Side-chain swaps in a minibinder designed against a Bacteroidales GIY-YIG nuclease

The starting design is a 63-residue minibinder modelled with one strand and its helix lying against a GIY-YIG nuclease family protein from Bacteroidales. All structures here are predictions, and each binding outcome is computed from them rather than measured.

Target sequence, possibly one domain of the protein: MGKTVTTYLIDGDPKGTQYAFISNKICQMFVVPRSNLSYLNTQEKLQKPAFYILLGEDESTKPQAYIGETENFKERVKDHDSKKVFWQKALIFVSKDADMTKVDVQYLEHKAIAEAKKANAFVLSDNKQIPKAPNLPEHQQDSMDEFFEDVKFLASFIGCNIFDVSQPKEEHLFYT

Starting binder: HNPEEDYKITDDDGTVTVTATDENGNTITLTAIQPAPSKKKELRKIARELAQMLRDRARKLLQ

Predicted starting complex, target first:
Amino acid sequence: MGKTVTTYLIDGDPKGTQYAFISNKICQMFVVPRSNLSYLNTQEKLQKPAFYILLGEDESTKPQAYIGETENFKERVKDHDSKKVFWQKALIFVSKDADMTKVDVQYLEHKAIAEAKKANAFVLSDNKQIPKAPNLPEHQQDSMDEFFEDVKFLASFIGCNIFDVSQPKEEHLFYT
Amino acid sequence: HNPEEDYKITDDDGTVTVTATDENGNTITLTAIQPAPSKKKELRKIARELAQMLRDRARKLLQ
Repeated sequence: MGKTVTTYLIDGDPKGTQYAFISNKICQMFVVPRSNLSYLNTQEKLQKPAFYILLGEDESTKPQAYIGETENFKERVKDHDSKKVFWQKALIFVSKDADMTKVDVQYLEHKAIAEAKKANAFVLSDNKQIPKAPNLPEHQQDSMDEFFEDVKFLASFIGCNIFDVSQPKEEHLFYT
Repeated sequence: HNPEEDYKITDDDGTVTVTATDENGNTITLTAIQPAPSKKKELRKIARELAQMLRDRARKLLQ
């Protein structure tokens, strides 16, 4: 069958402030340019537990990112805005339904840092250590693993390759 | 159905719907909504940008 992505273009610009989700999935991604942080005041969900990514410029030099979690991104971002120069855009992931717990978003942060380091498309210099994975019951780990698949899909949807496997190795490793 | 030319613009309340289909019949549909009504010309510009975005990324997104 197919996948349906719904996006709400706050600025009327596909490259501007927006939020997006996949039909029948609970993961909701907010895309907020650093130039429009006042938008955070309009969204109750951005004052709830969230997993997030701060993205630097998408230039030919290896771009920088920061991966984090918070119980309130609207408040957390004030510190990032004052202390981190590199980023120009935030991707913020929340649940459309029941709120995630602090432990849920810590699990996502752990998983995301590990996957981003494997993908090696971004510099994560402000993520010096992979945080310890928190203890989650198996059924909640499965739920958060599914949530993270939606995180990866939505990030790719807006052109962010932070979790993407690098170029196909099979083509130049034909004979191993 | 109409595979790679199935770009339909729905202009009720500023909604734009774009669909990309691969050769196996798998689809990605993008529905974009704006907070305020826009002119039809602006909606068509948005639809072309979204269609290009989706075309550039559909292979990866469907994998």

The binder's third strand pairs with the target's N-terminal strand, T27, T29, T31 and I33 making backbone hydrogen bonds to target K3, V5, T7 and L9. In the following loop, binder Q34 and P35 meet target Y8, I10 and G12. Along the binder's helix, L50 rests on target P14, while M53, R57 and L61 gather around a target helix bearing F153, S156 and F157. Each mutant is built on and compared with the best design so far, called the reference.

The first mutant combines L30->I and E49->T and is predicted to bind far more tightly. Binder L30 touches target V5, T7 and F157, whereas I30 keeps only F157. On the helix, E49 lies near the like-charged target D13, while the neutral T49 rests against target P14. Binder I46 also gains target L9 and P14, and strand pairing extends to target M1. Relief of charge repulsion and isoleucine's preference for strands may both contribute, but their shares cannot be separated. Both swaps enter the reference.

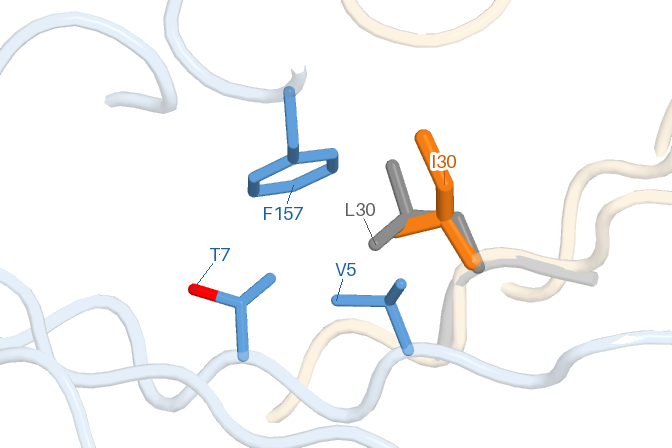
L30->I beside target V5, T7 and F157, with the old side chain gray, the new one orange and target residues blue. These views use one predicted model apiece and draw its polar contacts as dashes; the text follows the consensus of the predictions, so the two can differ.

R59->K leaves computed binding about the same. The helix arginine leans on target L173, and lysine keeps the charge but finds no lasting partner, suggesting that this contact contributes little. The reference retains R59.

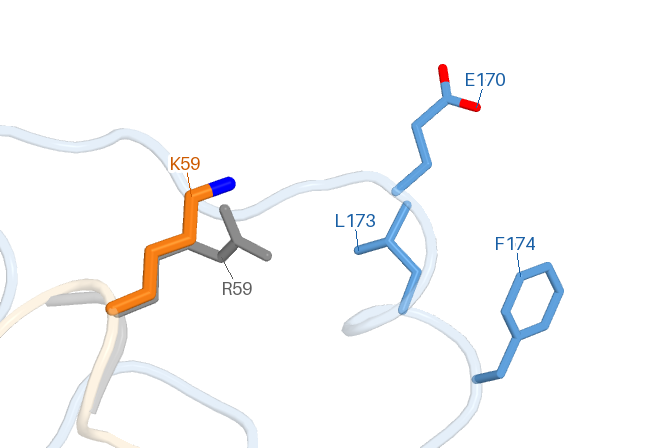
R59->K with target E170, L173 and F174.

L61->Y is expected to reduce affinity. Near the end of the binder's helix, leucine nestles against target F153, S156 and F157. Tyrosine adds a hydrogen bond to S156 but loses F157, and binder R57 loses its bond to that residue's backbone. The new polar contact apparently does not repay a poorer nonpolar fit.

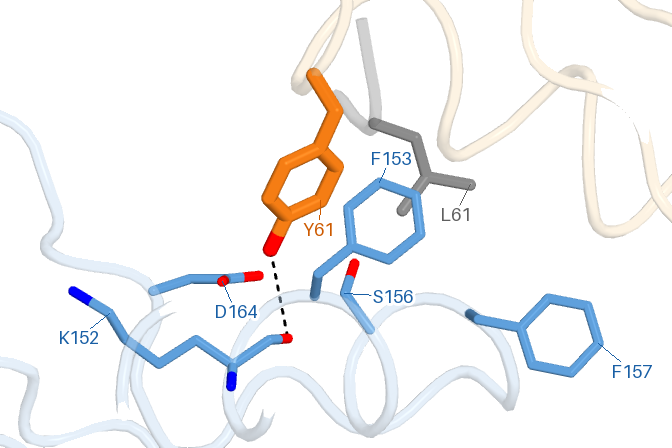
L61->Y with target F153, S156, F157 and nearby residues.

The mutant carrying N26->Y and T49->Y scores below the reference. On the strand, Y26 replaces a hydrogen bond to the target M1 backbone with simple packing. On the helix, Y49 reaches target K15 as well as P14, while binder I46 loses P14. Either the missing bond or the added bulk could be responsible.

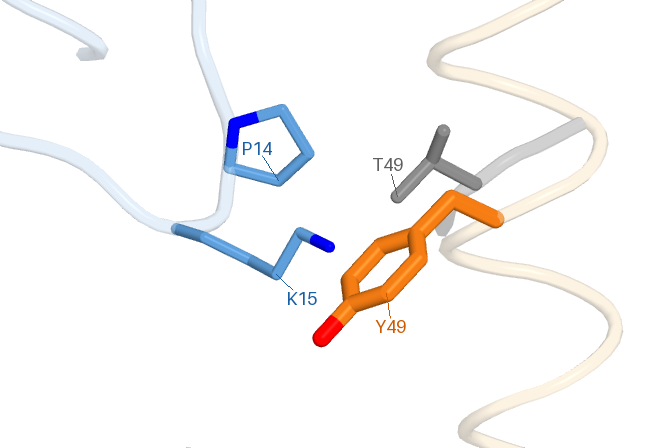
T49->Y with target P14 and K15.

R57->L is predicted to leave the stability of the complex essentially unchanged. This helix arginine bonds to the backbone of target F157 and touches G159. Leucine instead covers target F153, S156 and F157, as binder L61 gives up the latter two. This looks like an even trade on a shared patch, and the swap is not kept.

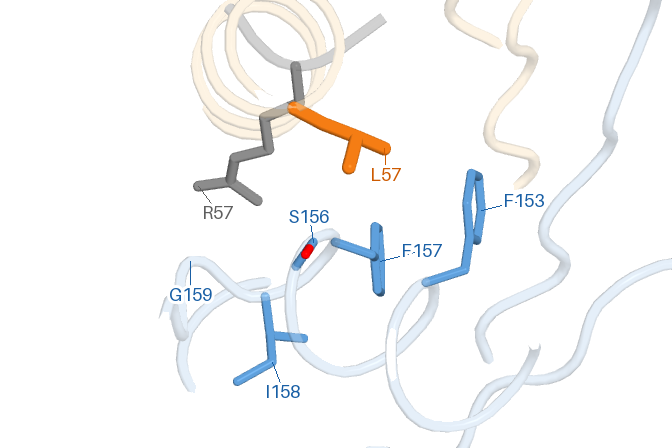
R57->L with target F153, S156, F157, I158 and G159.

With L61->A, computed binding goes down sharply. Alanine holds none of leucine's contacts with target F153, S156 and F157. The binder shifts, and contacts as distant as binder P35 with target Y8 disappear. This single swap suggests that leucine's nonpolar bulk helps anchor the whole binder.

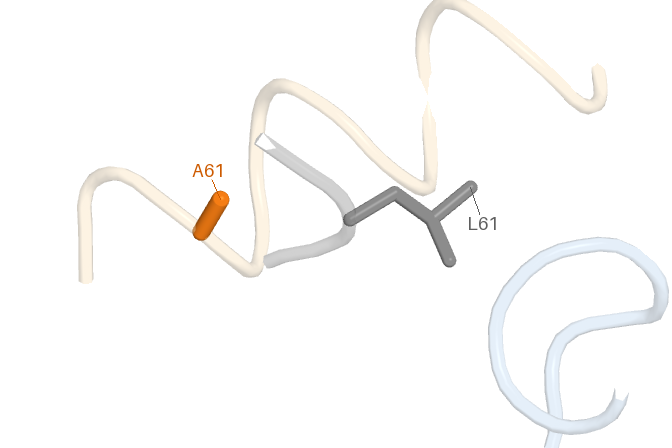
L61->A with the old binder overlaid on the new placement and no target residue near enough to draw.

Together, I30->M and Q34->R are predicted to destabilize the complex greatly. M30 still meets target F157, and R34 settles against target G12, which the loop glutamine only grazes. Elsewhere, hydrogen bonds to the backbones of target M1 and F157 are lost, as is the contact of binder P35 with target Y8. Two long, flexible side chains may seat the strand and loop less well, though neither can be blamed alone.

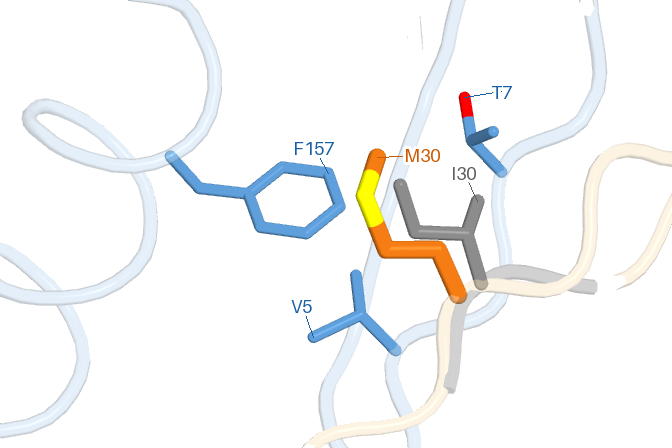
I30->M with target V5, T7 and F157.

Pairing Q34->D with L50->M is expected to reduce affinity substantially. Like glutamine, D34 only skims the target. On the helix, M50 keeps leucine's contact with target P14 and adds L9, but binder I46 loses both. Aspartate may be unwelcome near the acidic target D11 and D13, although the contacts do not establish a cause.

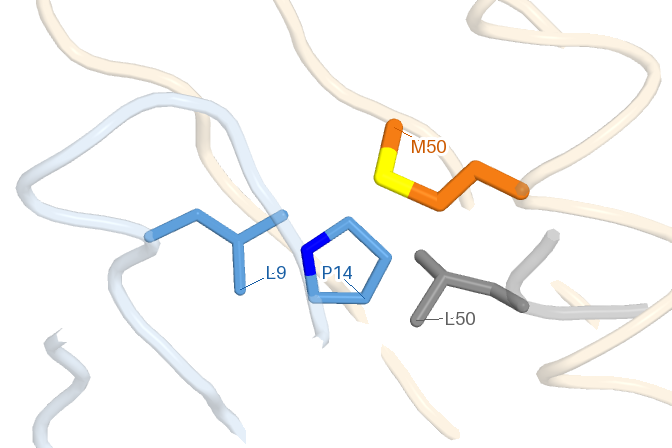
L50->M with target L9 and P14.

A mutant with L50->M and L61->V scores far below the reference. The binder docks differently, with M50 away from target P14 and V61 keeping only target F153 among leucine's partners. The result echoes the shortening of L61 to alanine, but the methionine may share the blame.

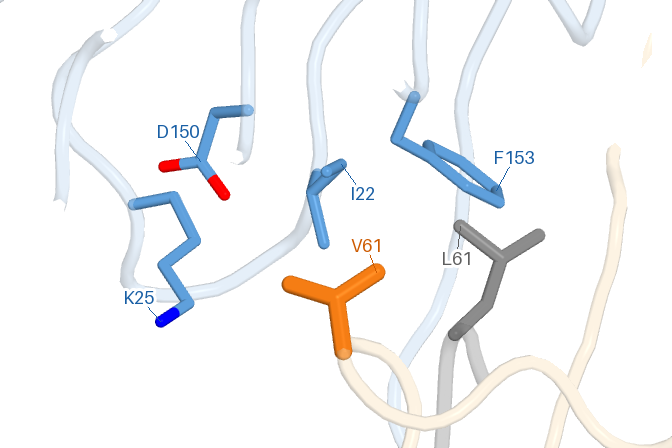
L61->V with target I22, K25, D150 and F153, the old binder overlaid on the new placement.

The combination of I33->L and R57->Y is predicted to bind more weakly. L33 preserves the backbone bonds to target T7 and L9 and the contact with Y8. Y57 gives up arginine's hydrogen bond and occupies target F153, S156 and F157, all of which binder L61 loses. Displacement of L61 is a plausible cause, though leucine may also suit the strand less well than isoleucine.

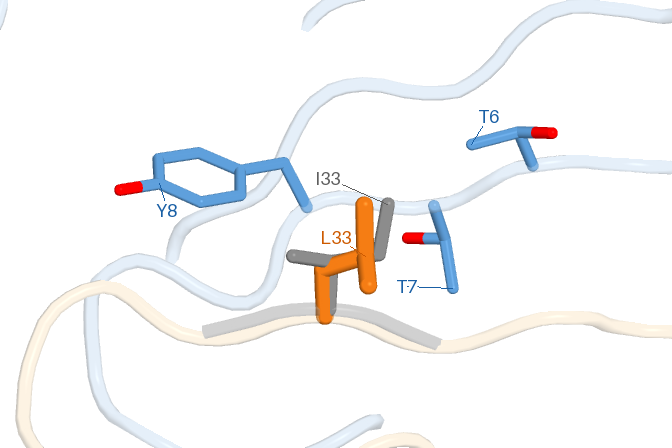
I33->L with target T6, T7 and Y8.

I28->W sends computed binding steeply down. The strand isoleucine only brushes target K3 and F153, and with tryptophan the binder cannot be placed reliably. There may be too little room for the large ring, but no dependable contacts are available to confirm this.

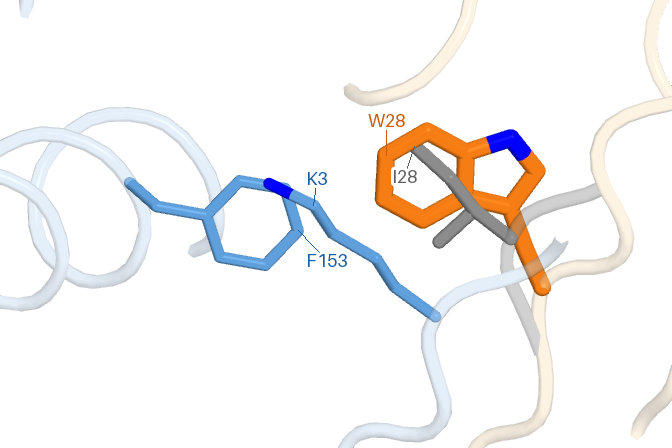
I28->W with target K3 and F153.

T31->Y is predicted to destabilize the complex. Threonine, in the middle of the paired strand, makes backbone bonds to target V5 and T7. Tyrosine bonds to target T7 and L9 instead and lies against T6 and Y8, while the binder shifts and loses its bonds to target M1. The ring seems to gain its packing at the cost of the original strand register.

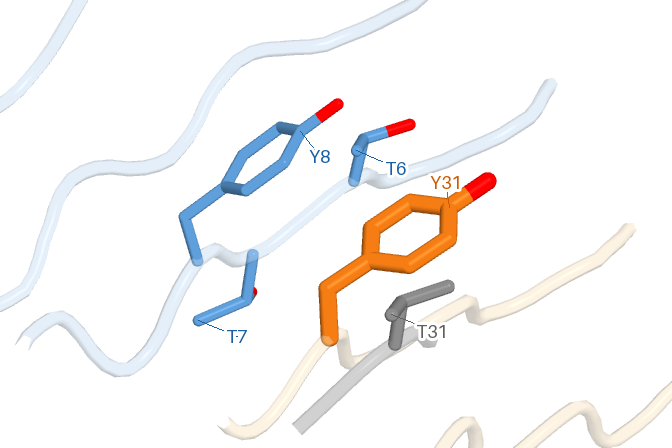
T31->Y with target T6, T7 and Y8, the old binder overlaid on the new placement.

With R59->M and L61->R, the binder is predicted to bind far more weakly. M59 loses the contact with target L173. R61 exchanges leucine's packing for a hydrogen bond to target S156 and a salt bridge to D164, and the binder shifts. Since losing L173 costs little in the lysine mutant, the charged replacement of L61 is the likelier cause.

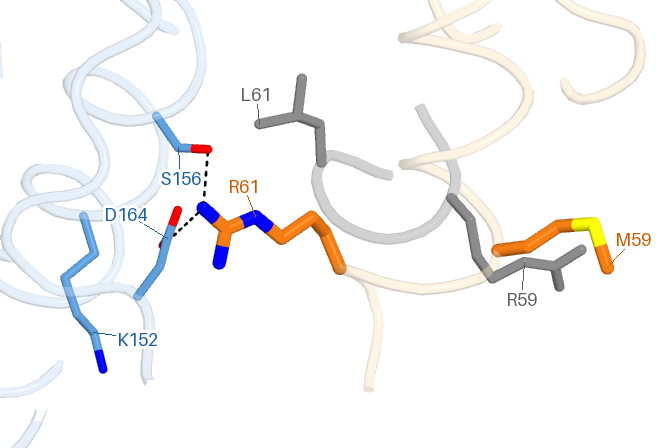
L61->R and R59->M with target K152, S156 and D164, the old binder overlaid on the new placement.

Q34->W scores below the reference. Where glutamine grazes target Y8, L9 and G12, tryptophan presses against L9 and G12. Binder L50 gains target L9, but binder A32 and I46 lose it, and P35 leaves target Y8. The bulky ring may disturb more packing than it supplies.

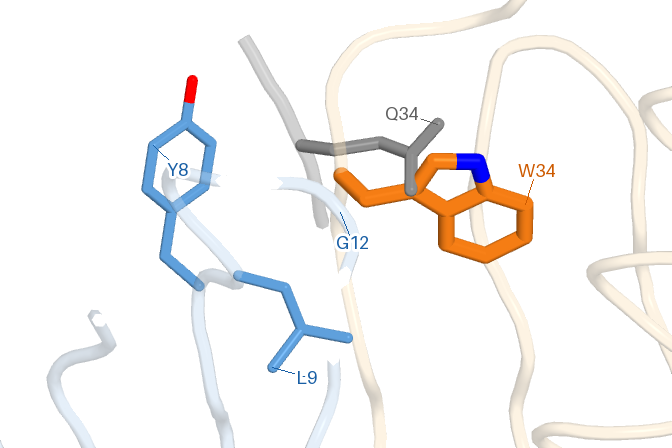
Q34->W with target Y8, L9 and G12.

Q34->F is expected to enhance affinity. Phenylalanine turns glutamine's glancing contacts into packing against target L9. Binder L50, P35 and M53 gain target L9, D11 and P14 respectively, although P35 leaves target Y8 and binder I46 leaves target L9 and P14. A ring smaller than tryptophan's may fit better beside the nonpolar L9, but the two mutants rearrange contacts similarly, so the difference is only partly explained. F34 joins the reference.

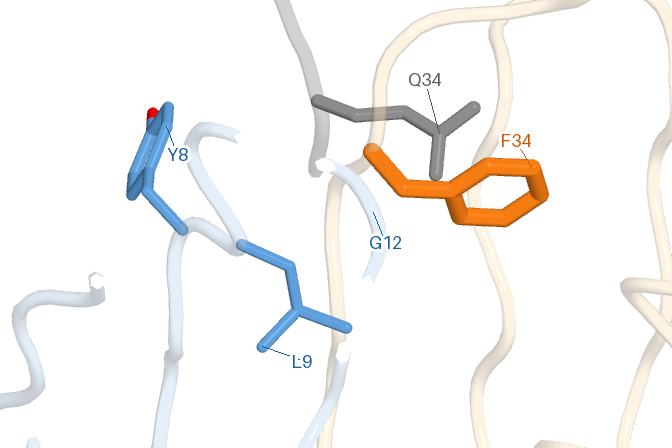
Q34->F with target Y8, L9 and G12.

On this new reference, I30->L with E42->M lowers computed binding greatly. L30 regains target V5 and T7 alongside F157, helix position 42 has no stable target contact before or after, and binder R57 loses a hydrogen bond to the target P14 backbone. The result fits a preference for a beta-branched residue at position 30, but an indirect effect of M42 on the helix cannot be excluded. Neither swap is kept.

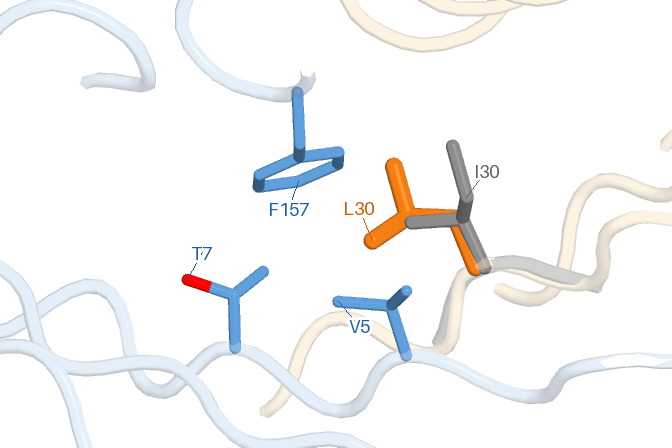
I30->L with target V5, T7 and F157.

The best design carries L30->I, Q34->F and E49->T. It scores far above the starting design, and its interface is predicted with confidence.

Final binder: HNPEEDYKITDDDGTVTVTATDENGNTITITAIFPAPSKKKELRKIARTLAQMLRDRARKLLQ

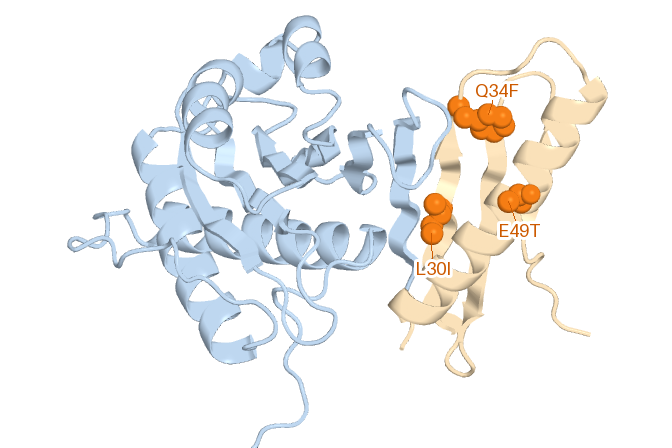
The whole final complex, with the target pale blue, the binder pale orange and side chains changed from the start shown as orange spheres.

Against this target, the predictions favor a binder strand whose positions 27, 29, 31 and 33 pair in register with target M1 through L9, backed by nonpolar packing on two patches. At target F153 and F157, they favor leucine at binder position 61 over shorter, aromatic or charged replacements, with compact I28 and probably I30 alongside. At target L9 and P14, they favor phenylalanine at binder position 34, accompanied by L50, M53 and probably a small neutral residue at 49. Binder position 57 tolerates leucine, and 59 tolerates lysine. The predictions argue against tryptophan at 28 or 34 and tyrosine at 31 and, from paired swaps only, against a charge at 34 or methionine at 50.